Researcher: The target surface in question is the end of a helix and the loop after it, on a Rap1a immunity protein domain-containing protein from Pseudomonadota. The binder is a nanobody, numbered sequentially rather than by an antibody scheme.

Target: MKLFLAFILAALIFSNNAYSQRAGIAGGAGANSCSDYLTHRQVQEHQQLELAYVSWIMGFLTGYNMMSSLPQLNSIPEYSAVISYLDRFCRDNSLLTVSDATTCMIGDLGGYRPAKCKLN

Starting binder: EVQLVESGGGLVQPGGSLRLSCVGSGRTVFAYGAGWYRQAPGQEPEFLARINALGKTGYADSVKGRFTISRDLAKSTVYLQMDYLKPEDTAVYYCNAFILAELKTAWGQGTQVTVSS

Predicted starting complex, target first:
Amino acid sequence: MKLFLAFILAALIFSNNAYSQRAGIAGGAGANSCSDYLTHRQVQEHQQLELAYVSWIMGFLTGYNMMSSLPQLNSIPEYSAVISYLDRFCRDNSLLTVSDATTCMIGDLGGYRPAKCKLN
Amino acid sequence: EVQLVESGGGLVQPGGSLRLSCVGSGRTVFAYGAGWYRQAPGQEPEFLARINALGKTGYADSVKGRFTISRDLAKSTVYLQMDYLKPEDTAVYYCNAFILAELKTAWGQGTQVTVSS
């Protein structure tokens, strides 16, 4: 009885940890590849998909400005500026992700610029 | 419309100290992050210090250990304590704040700091 109850509790703990670890990787539109982004730009429902990417990026940039102790962004870009940046970045970097593009965008907006975001 | 006003600049001898203040309009002006930059004539603006929404601080290597950023949210004020001042610290000093409702950074007009004998 006591050993059986301990096994059940351990199983519940492991199940919760598994879900937390999967959710801890880049989530939402930021996890999408640049090639997926470029494909989504051309479908019939492209406006809804674009809003998902733009919303994800604007949220990430806002969070950076609020929670980072690094140099802050001058402004959060508007919809068209985000889309223009993504189009350029992803055209040249189809195997990278939207989160990679966002990381490099931070440097161009006055924030911290990682070494991997050098001019191509 | 957010307004930021720096004060406390002036002339100081090398090795001296100054405390800059930045007073903002509105009770939440500095709640989402604030920072200090400086610009000397003919140079690009230089990041100095930032305090984030959680009160965590970060500093540029050029001022770490000599400059301290702090804030008093109740007074809508951000401070820069500057110790062991050098002639190279001579510049116009600017504060800024991230304005969440507008998704942009507001800037003050600057205060001159001159470090000279």

Modeller: That surface runs from M58 to I76, mixing methionines and leucines with small polar residues. All structures and outcomes here are computed, not measured, with each effect drawn from comparing predicted interfaces. The baseline is the best design so far.

Researcher: Suppose G58M+F98Y goes into the binder. What happens to binding?

Modeller: It is predicted to weaken. These substitutions enlarge a CDR2 glycine and add a hydroxyl in CDR3, but neither the start nor the variant has a reliable pose, so contacts cannot explain the drop.

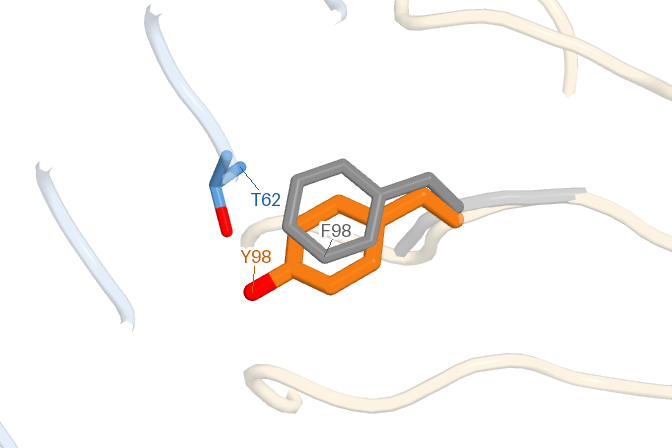
F98Y near target T62, with the old side chain gray, the new one orange and target residues blue. Throughout, dashed lines are the polar contacts of just the one model drawn; the discussion ignores those that don't recur across predictions.

Researcher: Describe how R50N+N96Y binds compared with the baseline.

Modeller: Far more tightly, by prediction, and a well-defined pose appears. In CDR2, N50 hydrogen-bonds to the target's S68 backbone and to S69, while Y96 in CDR3 rests against target Q72. A short amide plausibly suits this serine loop better than a long, charged arginine, though the two substitutions share the credit. The baseline now carries both.

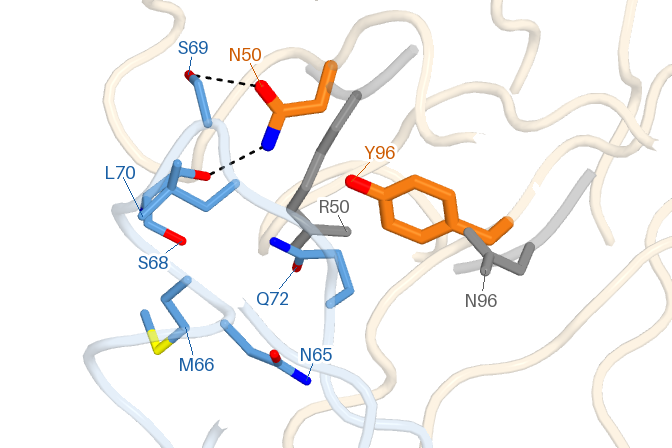
R50N+N96Y with target S68, S69 and Q72.

Researcher: Does T105V bring stronger binding?

Modeller: No, predicted binding falls sharply and the pose becomes uncertain. T105 in CDR3 hydrogen-bonds to the target's L73 backbone, and lies against target N74, pairing with it backbone to backbone. Valine has the same shape without the hydroxyl, so it probably gives up the L73 bond and offers nothing in return.

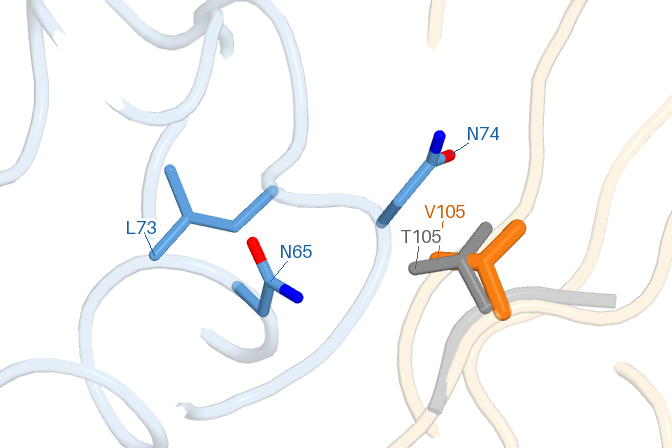
T105V with target L73 and N74.

Researcher: Is it true that Y32F+N52R leaves binding unaffected?

Modeller: No, it is expected to drop steeply, with no dependable pose. Y32 in CDR1 leans on target M66, and N52 in CDR2 touches target M67 and hydrogen-bonds to its backbone. Arginine may be too long for that bond, but the lost tyrosine hydroxyl could matter too.

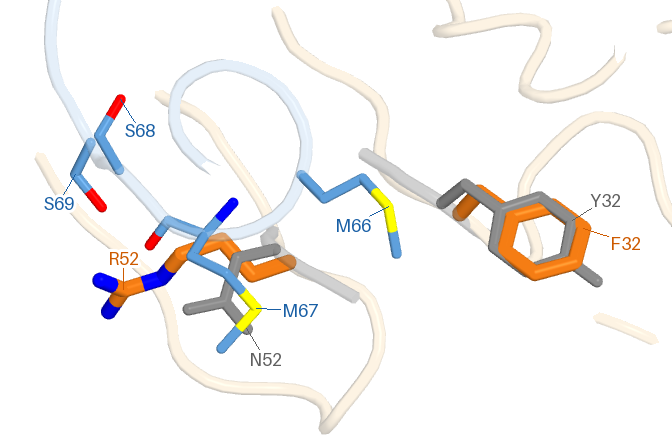
Y32F+N52R with target M66 and M67.

Researcher: I only have budget for variants that improve binding. Does L103R+T105Q qualify?

Modeller: It doesn't; modelled binding goes far down and the pose is unresolved. L103 in CDR3 sits against target I76, and their backbones hydrogen-bond. Arginine brings charge to that greasy contact, while glutamine may overreach the bond T105 makes to target L73. Either could be responsible.

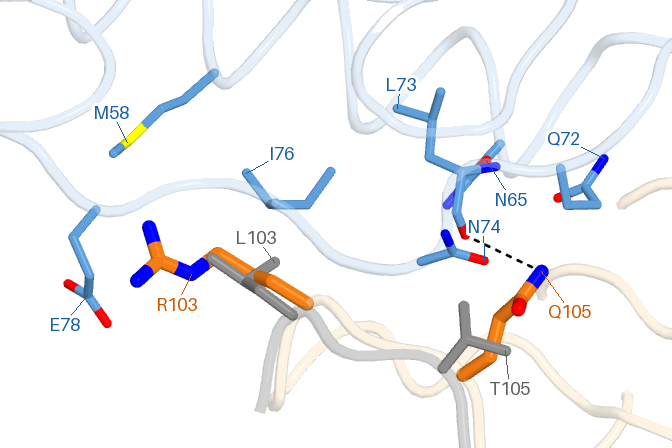
L103R+T105Q with target L73, N74 and I76.

Researcher: How would L103I+K104Q change the interaction?

Modeller: It would weaken it greatly in the prediction, leaving no settled pose. The binder's K104 only grazes target N74 and S75, whereas L103 meets I76 directly. Isoleucine branches closer to the backbone and may fit poorly there, although losing the lysine's charge cannot be excluded.

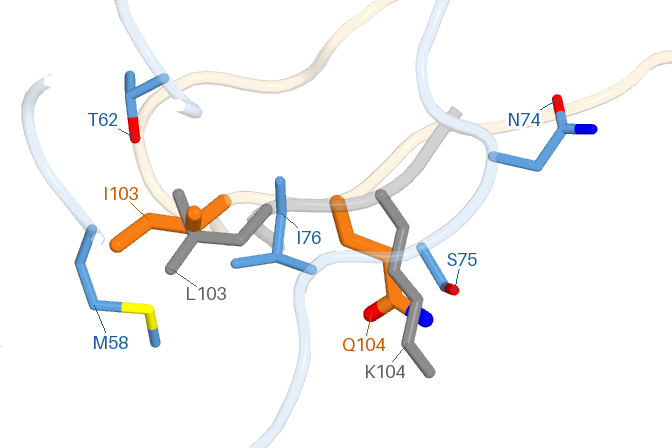
L103I+K104Q with target N74, S75 and I76.

Researcher: Suppose we introduce L54I+F98M. What then?

Modeller: Predicted binding is much weaker, without a credible pose. L54 in CDR2 covers target M67, and F98 reaches target T62, N65, M66 and I76, bridging helix and loop. Both replacements stay hydrophobic, which suggests that shape matters at one or both positions.

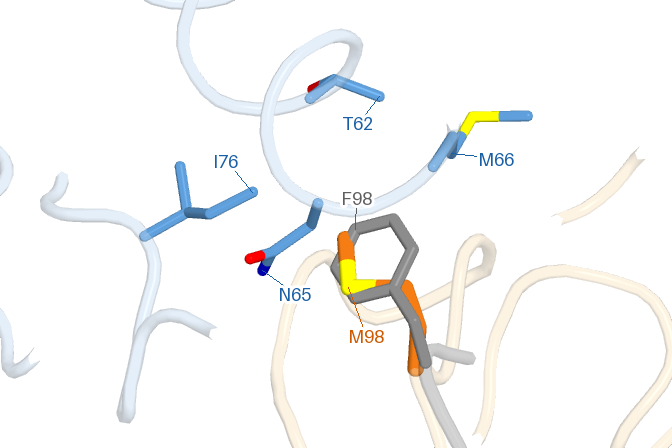
F98M with target T62, N65, M66 and I76.

Researcher: How does A101R compare with the baseline?

Modeller: It is predicted to bind more tightly. Neither alanine nor arginine at this CDR3 position holds a lasting target contact, but the binder's framework W107 gains a hydrogen bond to target N74. The effect may be indirect, through the way CDR3 settles. A101R joins the baseline.

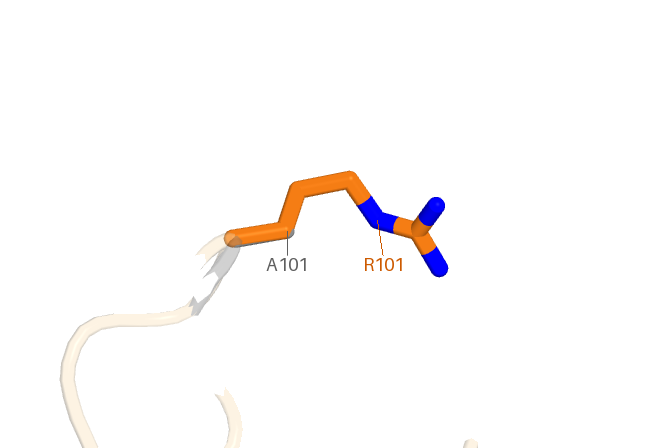
A101R, with no target residue near enough to draw.

Researcher: Does Y32F+F98V give stronger binding?

Modeller: No, computed binding is far weaker, and no clear pose remains. Both binder rings touch target M66. Phenylalanine keeps the ring at 32, but valine at 98 seems too small to span T62, N65, M66 and I76. Y32F again has a partner, so its own effect is unknown.

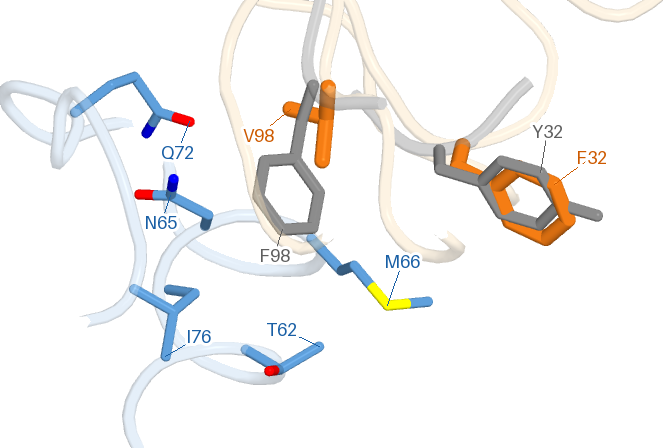
Y32F+F98V with target T62, N65, M66 and I76.

Researcher: Would T105I leave binding unaffected?

Modeller: No, a large drop is predicted, along with loss of a defined pose. Like valine, isoleucine keeps threonine's branch next to the backbone but cannot make its side-chain bond to target L73. The extra carbon apparently doesn't compensate.

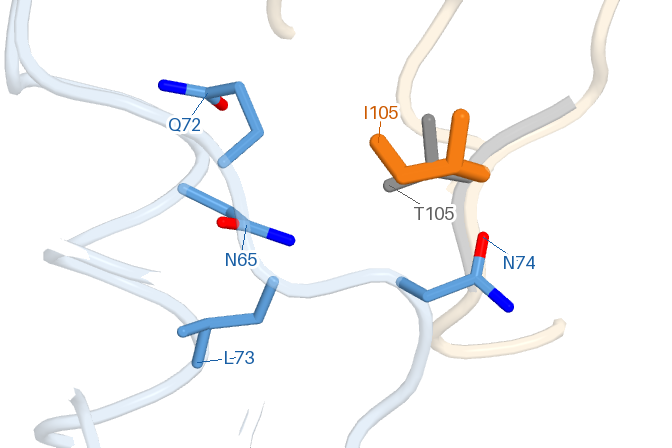
T105I with target L73 and N74.

Researcher: Does Y96A+F98R earn a place in my budget?

Modeller: It doesn't; expected binding plunges and the pose is indeterminate. Alanine removes the ring lying on target Q72, and arginine puts a charge where F98 meets the target's M66 and I76. Both look costly, but their shares can't be separated.

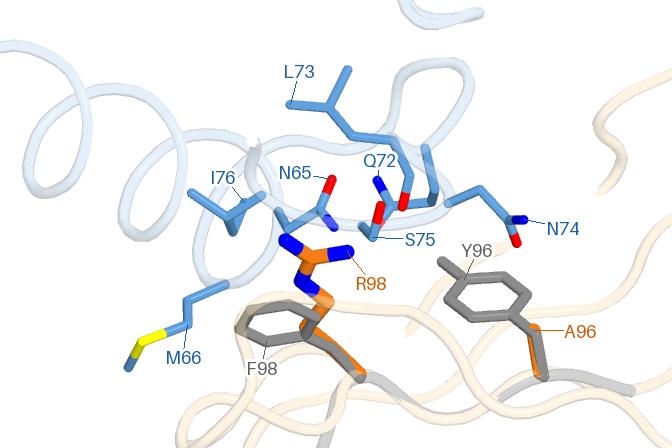
Y96A+F98R with target M66, Q72 and I76.

Researcher: How would A31S+T105L change the interaction?

Modeller: It is predicted to strengthen it. Position 31 in CDR1 has no stable target contact before or after. L105 loses threonine's bond to target L73 but nestles against both L73 and N74, keeping the backbone bond to N74. Meanwhile, the binder's F98 loses touch with target I76. Leucine branches farther out than valine or isoleucine, which may let hydrophobic contact replace the hydroxyl, though S31 could contribute indirectly. Both enter the baseline.

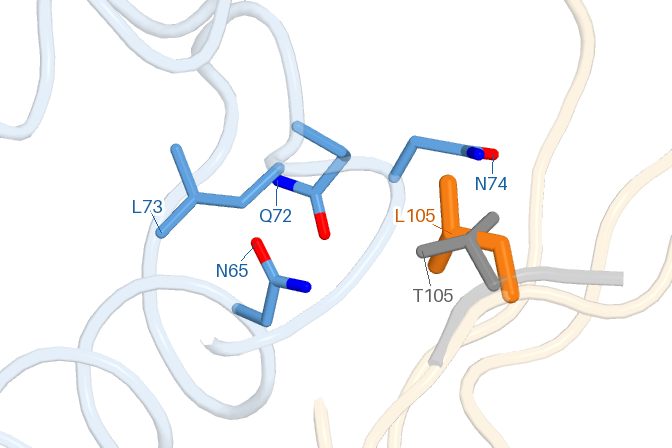
T105L with target L73 and N74.

Researcher: Suppose N50H+L105I is introduced. What happens?

Modeller: Binding is expected to weaken greatly, with no trustworthy pose. Histidine is bulkier than asparagine and may not reproduce its bonds to target S68 and S69. Isoleucine replaces the leucine on target L73 and N74, and has already fared badly at 105 alone, so the histidine's cost is unclear.

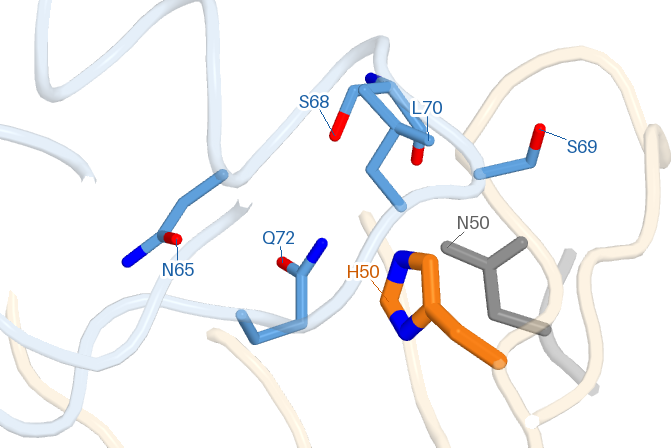
N50H with target S68 and S69.

Researcher: Describe A53D+G58T against the baseline.

Modeller: It binds far more weakly in the model, and in a different pose. In the baseline's CDR2, A53 fits against target M66 with a backbone-to-backbone bond, and G58 just brushes target S69. In the variant, D53 forms salt bridges with target R88 and R91, and T58 touches and hydrogen-bonds to target R41. Aspartate may be unwelcome beside methionine, and these new polar contacts apparently don't make up for the old fit.

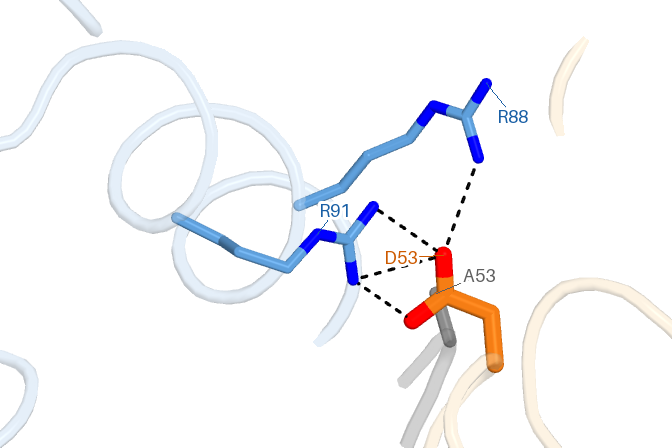
A53D with target R88 and R91.

Researcher: Does F98L bring stronger binding?

Modeller: No, predicted binding is much weaker and the pose is no longer reliable. This substitution isolates the ring that covers target T62, N65 and M66. Leucine is also hydrophobic, so the broad, flat face of phenylalanine is probably what counts.

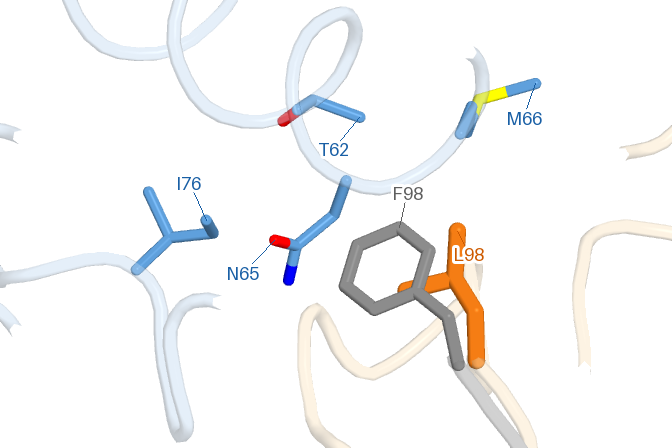
F98L with target T62, N65, M66 and I76.

Researcher: Is it true that Y32A+L103R leaves binding unaffected?

Modeller: No, it is predicted to fall a long way. R103 keeps both the backbone bond and the contact with target I76. A32, however, only skims target N65 and M66, where tyrosine lay against M66. That points toward the missing ring, without clearing the arginine.

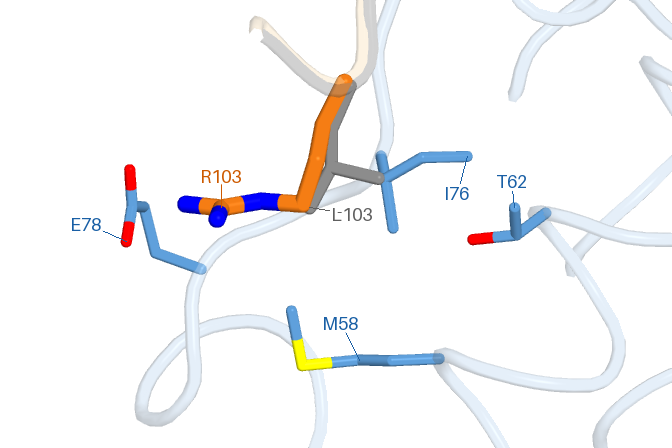
L103R with target M58, T62, I76 and E78.

Researcher: Which design comes out best overall?

Modeller: The one carrying A31S+R50N+N96Y+A101R+T105L, with a confidently modelled interface and predicted binding far above the start.

Final binder: EVQLVESGGGLVQPGGSLRLSCVGSGRTVFSYGAGWYRQAPGQEPEFLANINALGKTGYADSVKGRFTISRDLAKSTVYLQMDYLKPEDTAVYYCYAFILRELKLAWGQGTQVTVSS

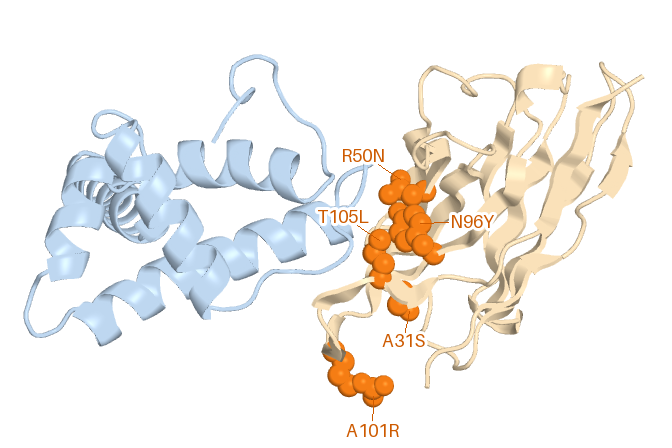
The whole final complex, with the target pale blue, the binder pale orange and side chains that differ from the start as orange spheres.

Researcher: What does this target want from a binder?

Modeller: At the helix, the predictions favor binder rings at F98 and Y32 over target M66, a small A53 beside it, and N52 and L54 on target M67. At the loop, they favor the compact amide of N50 for target S68 and S69, and Y96 on target Q72. The binder's framework helps too, with F47 on target S69 to P71, Y37 bonding to the Q72 backbone and W107 to N74.

In CDR3, they favor leucines at 103 and 105, whose backbones pair with target I76 and N74, plus R101 away from direct contact. The clearest things to avoid are valine or isoleucine at 105 and giving up the ring at 98. Bulkier residues at 50 and 52, charge at 53 or 103, and shrinking 32 or 96 also look unfavorable, though that evidence comes only from paired substitutions.